The target is an ArsR family transcriptional regulator from Lactococcus.

Target sequence: MITIYYRNSCLSSRKAINWLNDHHIPYRKCSIDCVSSEDLSYMLRLTENGIDDIVKSTKRCTEDLYRKILRLQQMHFNEAVVYLSENAELLQTPLIVDHNKFLVGYHSENIRQFAPRYYRMSSIFLHQYKRQN

Starting nanobody, numbered sequentially along its chain: EVQLVESGGGLVKPGGSLRLSCAASGFTISSYVTAWFRQAPGKEREFVSAISRDGSTDYADSVKGRFTISRDNAKNSLYLQMNSLRAEDTAVYYCARSNLSFIPRDPEVFDYWGQGTLVTVSS

The predicted pose of the binder on its target:
Amino acid sequence: MITIYYRNSCLSSRKAINWLNDHHIPYRKCSIDCVSSEDLSYMLRLTENGIDDIVKSTKRCTEDLYRKILRLQQMHFNEAVVYLSENAELLQTPLIVDHNKFLVGYHSENIRQFAPRYYRMSSIFLHQYKRQN
Amino acid sequence: EVQLVESGGGLVKPGGSLRLSCAASGFTISSYVTAWFRQAPGKEREFVSAISRDGSTDYADSVKGRFTISRDNAKNSLYLQMNSLRAEDTAVYYCARSNLSFIPRDPEVFDYWGQGTLVTVSS
Repeated sequence: MITIYYRNSCLSSRKAINWLNDHHIPYRKCSIDCVSSEDLSYMLRLTENGIDDIVKSTKRCTEDLYRKILRLQQMHFNEAVVYLSENAELLQTPLIVDHNKFLVGYHSENIRQFAPRYYRMSSIFLHQYKRQN
Repeated sequence: EVQLVESGGGLVKPGGSLRLSCAASGFTISSYVTAWFRQAPGKEREFVSAISRDGSTDYADSVKGRFTISRDNAKNSLYLQMNSLRAEDTAVYYCARSNLSFIPRDPEVFDYWGQGTLVTVSS
């Protein structure tokens, strides 16, 4: 079962949810505010660059967010993961996970990894079928 | 103390059926992801099936259609109904639990394990 951690104010979260709905893909949605440190630790194992892959950019953040990100950078890994679970405003959304598949944010090509195998394999076949009818 | 105790293993002929049970104590089974793993001699522990907190199920491709996972919240127990058994299903079967919100297949994220029950499929 696909799980999407989302924020209501996040356009990328809405785009990802709309994409899943439009493709009739079953999923479970959870507010990012409810993410556990255990869930984050697992998702971080699926990232290339660890915590940096799931934390918001400092380029256009508020001063309060910037200070929290700097504090986070001084923490050991286990402490940082607990801090993120308690300060979910630091996290990018959506976070989308299914077994060993993981995506941060909305990306129109990369979200296709969550489509059923049948859908991915049959897209050329369905196009050919529609031409015949 | 958290404990998981498997039972129901045994010797069965190919095409036969077995039902495995896992009695949980020290925690409420419906509050965790619970899963069956198996390990054949000389092989790594592999995912068989899991059931999530909300009752969603997952199956390895090798067992889908033949095995059915279920749980009984009143008995605090997990079950695996194994039908159409094959020689390659011969393994020690383990019950395990995870505190994740979704079903993982990686044995490293399961924090408690049973002792295992042996299933032998042989003519």

All structures and binding effects described here are computed predictions, not measurements.

## Mutant 1: D58Y

D58Y, in the nanobody's CDR2, seems to diminish predicted affinity. A small acidic side chain becomes a large aromatic one. Neither the parent nor the mutant can be placed reliably on the target, so contacts cannot explain the loss. The starting design remains the parent.

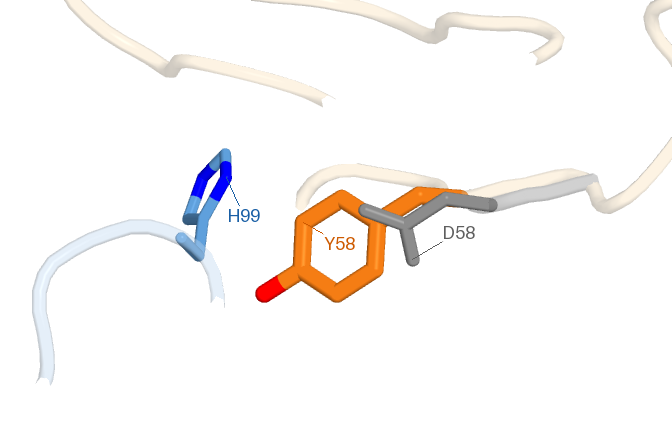
D58Y is shown with target H99, with the old side chain in gray, the new one in orange and the target residue in blue. Dashes in these pictures mark polar contacts in a single prediction; the description keeps to bonds found in a majority of the models.

## Mutant 2: P104W and V109F

Swapped into the parent's CDR3, P104W and V109F impair modelled binding. Both add aromatic bulk, and the first also removes proline's backbone constraint. The binding geometry stays uncertain, and the pair is dropped.

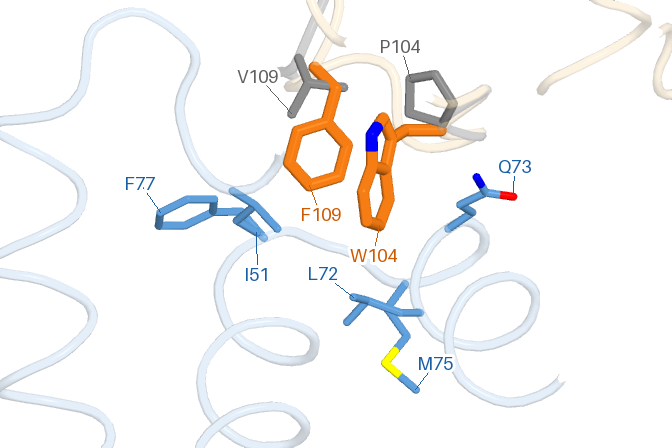
P104W and V109F are shown with target I51, L72, Q73, M75 and F77, with the old binder laid onto the new pose.

## Mutant 3: D58E and S101P

The mutant carrying D58E and S101P is predicted to bind less strongly than the parent. Glutamate lengthens the CDR2 acid, while proline removes a hydroxyl and a backbone hydrogen-bond donor from CDR3. No dependable structure shows which matters, and neither is kept.

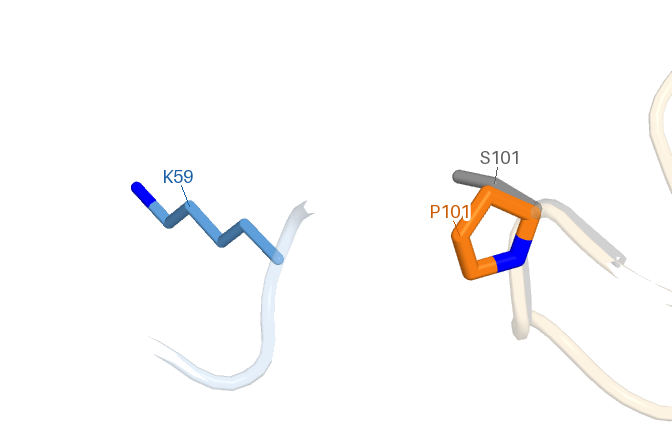
S101P is shown with target K59, with the old binder laid onto the new pose.

## Mutant 4: E108D and V109D

Together, E108D and V109D seem to lower computed affinity. One shortens a CDR3 acid, and the other puts a negative charge in place of its hydrophobic neighbour. The interface remains unresolved, and the parent stays.

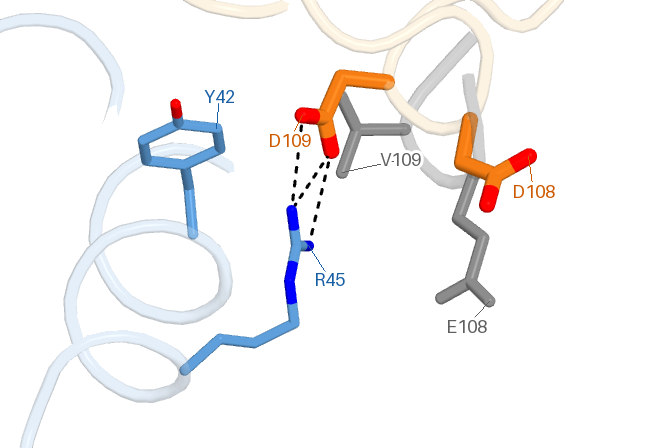
E108D and V109D appear with target Y42 and R45.

## Mutant 5: D58N and I103L

Introduced into the parent, D58N and I103L weaken predicted binding. Both roughly preserve size, neutralizing a CDR2 charge and moving a branch point in a CDR3 side chain. No reliable contacts account for the result, and both are discarded.

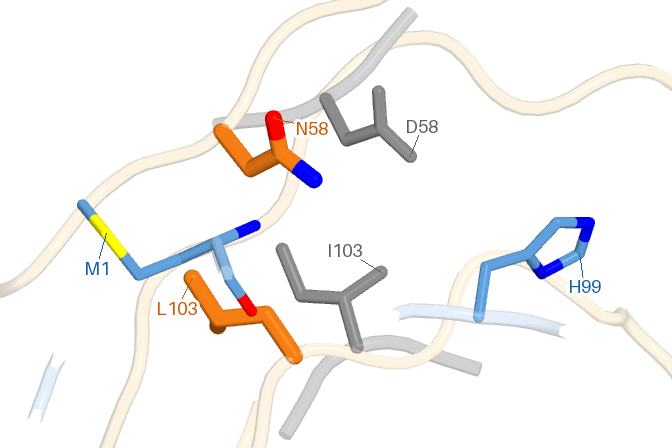
D58N and I103L appear with target M1 and H99.

## Mutant 6: L100I

The L100I mutant is expected to bind less strongly than the parent. Isoleucine branches closer to the backbone, so this CDR3 position may be sensitive to shape, although no trustworthy pose confirms that. Leucine stays.

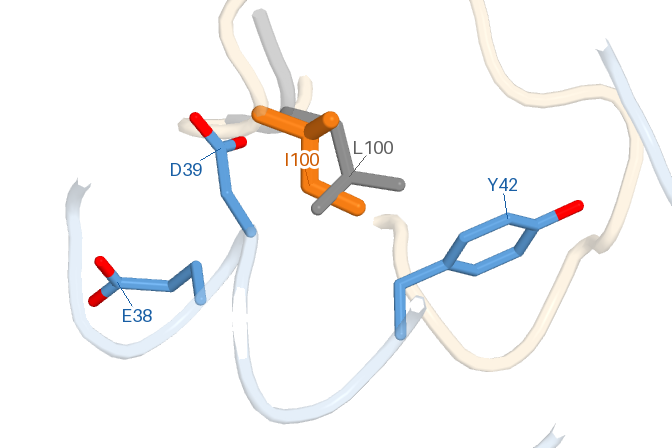
L100I is drawn with target E38, D39 and Y42.

## Mutant 7: L100K and D106N

L100K with D106N seems to reduce modelled affinity. CDR3 loses a hydrophobic side chain and an acid, and its net charge becomes more positive. With the nanobody's placement unsettled, the cause is unclear, and the parent is retained.

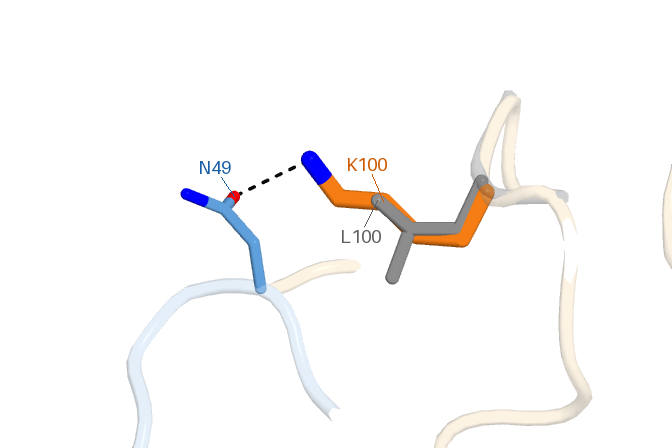
L100K is shown with target N49, with the old binder laid onto the new pose.

## Mutant 8: N99S and L100I

Placed in the parent's CDR3, N99S and L100I impair predicted binding. Shortening residue 99 does not make up for an isoleucine that is already unfavorable alone. Contacts are too uncertain to say more, and neither mutation is kept.

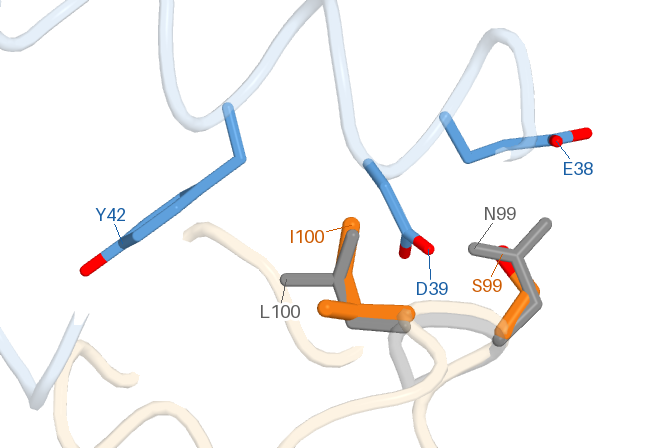
N99S and L100I appear with target E38, D39 and Y42.

## Mutant 9: D58T

The D58T mutant is computed to bind less strongly than the parent. Small threonine, like large tyrosine, falls short of aspartate, which hints that the acid is useful in CDR2. There is no firm structure to test that idea against, and D58 stays.

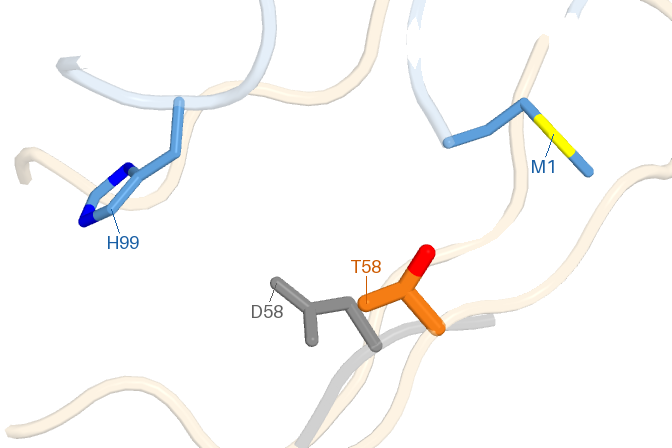
D58T is drawn with target M1 and H99.

## Mutant 10: S52T

S52T seems to enhance predicted affinity greatly. The nanobody now takes a credible pose, in which T52 of CDR2 rests against R28 on a target strand.

Threonine keeps serine's hydroxyl and adds a methyl group. That methyl may fit against the long arginine side chain, or the branching may steady CDR2. Because this mutation is made alone, the gain belongs to it, and the mutant becomes the parent.

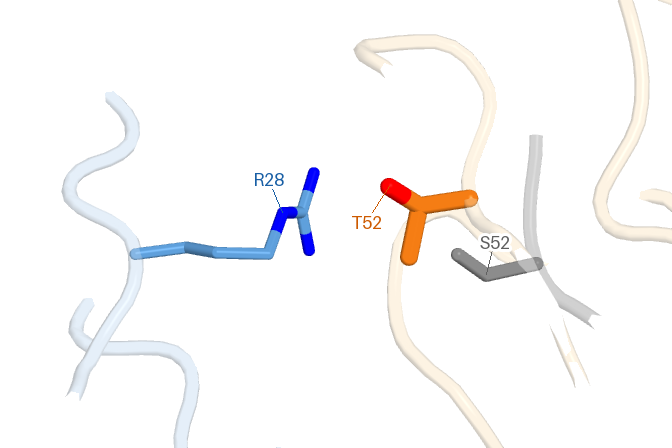
S52T is drawn with target R28.

## Mutant 11: N99S and L100V

Swapped into this parent, N99S and L100V severely impair modelled binding. In the parent's CDR3, N99 only grazes target E38, whereas L100 lies against E38 and Y42 on a target helix. The mutant has no reliable pose. Valine may be too short to cover that surface, and its early branching recalls the unfavorable L100I, but N99S could contribute too. Both are dropped.

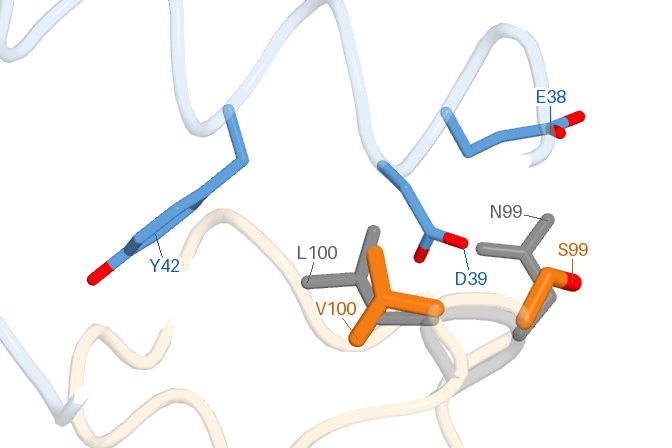
N99S and L100V appear with target E38, D39 and Y42.

## Mutant 12: P104V and E108S

The mutant with P104V and E108S is predicted to bind more strongly than the parent. In CDR3, valine keeps proline's contact with target Y42, and residue 108 makes no lasting target contact before or after.

Elsewhere, the backbone of binder R105 gains a hydrogen bond to H99 in a target loop, and binder D58 is no longer close to the like charge of target D98. Removing proline may let CDR3 settle differently, though the two mutations are not separated. Both pass into the new parent.

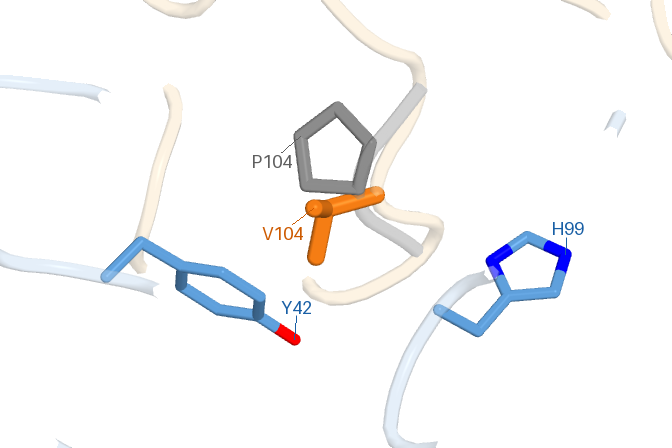
P104V is drawn with target Y42 and H99.

## Mutant 13: N99H and V104H

N99H and V104H together seem to diminish computed affinity sharply. The parent's N99 sits against target E38 and its V104 against target Y42, but the mutant cannot be placed with confidence. One or both imidazole rings may be too bulky for these sites. The parent is unchanged.

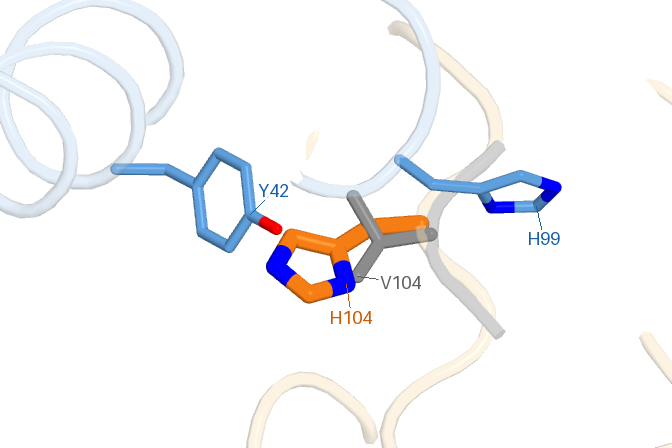
V104H is shown with target Y42 and H99, with the mutant laid onto the parent's pose.

## Mutant 14: V104T and R105A

Introduced into the parent, V104T and R105A boost predicted binding. Threonine resembles valine in shape but carries a hydroxyl: T104 still lies against target Y42, now hydrogen-bonds to it, and also touches target H99. A105 gives up arginine's packing against H99 but keeps the backbone hydrogen bond, which needs no long side chain.

Target H99 also gains a contact with framework F47 and a backbone-to-backbone hydrogen bond with binder I103. These gains plausibly outweigh two costs, as binder N99 loses its packing against target E38 and binder D58 again approaches target D98. Both mutations are carried forward, and neither can be credited alone.

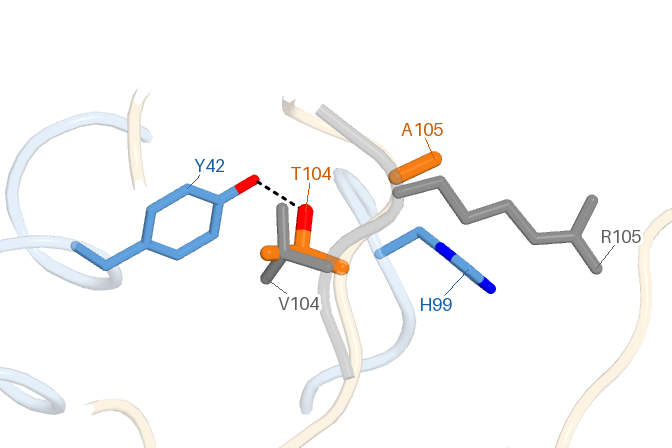
V104T and R105A appear with target Y42 and H99.

## Mutant 15: S56I and V109L

The mutant with S56I and V109L is expected to bind far less strongly than the parent. Beforehand, S56 of CDR2 touches target R28 and V109 of CDR3 touches target Y42; afterwards, no dependable pose remains. Both replacements are larger, so crowding at either site is a possible cause. Neither is kept.

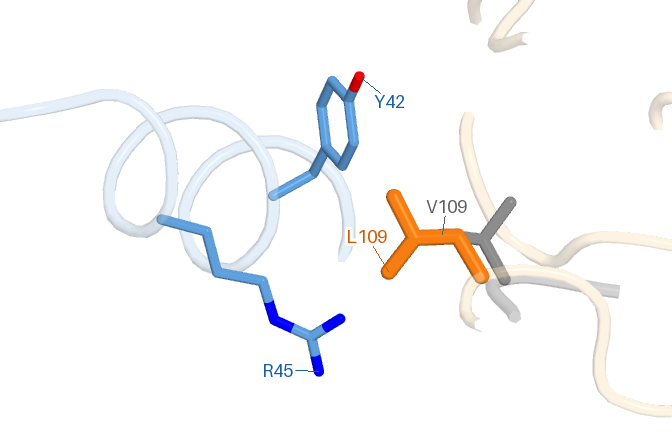
V109L is drawn with target Y42 and R45.

## Mutant 16: T57L and D106I

T57L with D106I seems to cut modelled affinity steeply. Residue 57 in CDR2 only brushes target M1 in either form. In CDR3, isoleucine keeps the contact with target Y42 but cannot reproduce the salt bridge from D106 to target R45.

Binder F102 also loses its contact with target M43, while target H99 loses its backbone bond to I103 and its packing with T104. The salt bridge may therefore anchor the wider loop, although T57L cannot be ruled out. The parent stays.

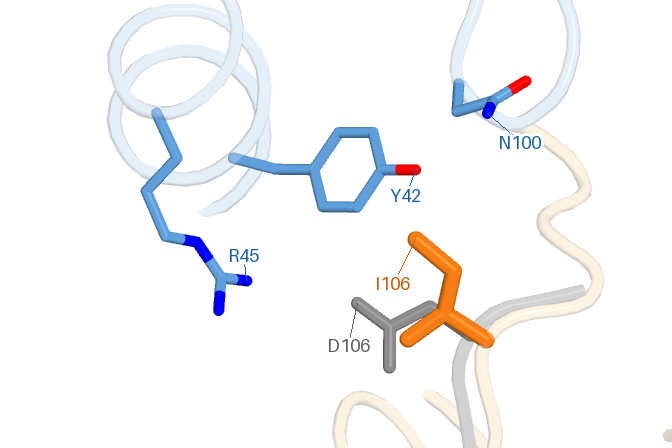
D106I is drawn with target Y42, R45 and N100.

## Mutant 17: D54Q and S101N

Swapped into the parent, D54Q and S101N greatly impair predicted binding. The parent's D54, in CDR2, forms a salt bridge with target R28. Its S101, in CDR3, hydrogen-bonds to target Y5 and D39 through the side chain, and to R28 and D39 through the backbone.

The mutant has no well-defined placement. Glutamine lacks the charge for a salt bridge, and asparagine may not fit serine's close polar network, so either could be responsible. Both are discarded.

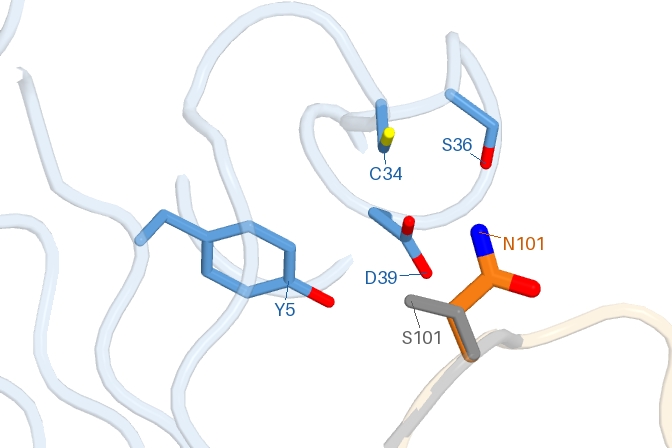
S101N is shown with target Y5, C34, S36 and D39, with the mutant laid onto the parent's pose.

## What the target wants from a binder

The best design in the series is mutant 14, which differs from the start by S52T, P104T, R105A and E108S. It is predicted to bind far better than the start, and its interface is modelled with moderate confidence.

Final nanobody: EVQLVESGGGLVKPGGSLRLSCAASGFTISSYVTAWFRQAPGKEREFVSAITRDGSTDYADSVKGRFTISRDNAKNSLYLQMNSLRAEDTAVYYCARSNLSFITADPSVFDYWGQGTLVTVSS

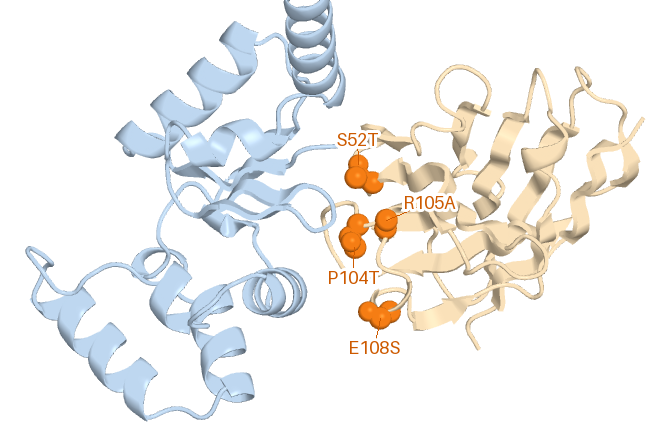
The whole final complex shows the target in pale blue and the binder in pale orange, with side chains that differ from the start as orange spheres.

In CDR2, the predictions favor compact residues around target R28: threonine at 52, the clearest single gain, an acid at 54 and a small serine at 56. Binder D58 hydrogen-bonds to target H99 and the backbone of M1, which may compensate for its closeness to target D98.

In CDR3, they favor hydrophobic side chains at L100, F102 and V109, all touching target Y42. F102 also reaches target T3, Y5, D39, M43 and V97, though no mutant tests it. Polar partners surround this patch: a small hydroxyl at 101 for target Y5 and D39, threonine at 104 for Y42, and an acid at 106 for R45. Target H99 is held by the backbone of binder residues 103 and 105 and by framework F47, so alanine suffices at 105.

The predictions disfavor early-branching side chains at binder position 100, removal of the acids at 54 and 106, and added bulk at 56, 99, 101, 104 or 109. Most of these cautions come from paired mutations, so they apply more firmly to the combinations than to any one position.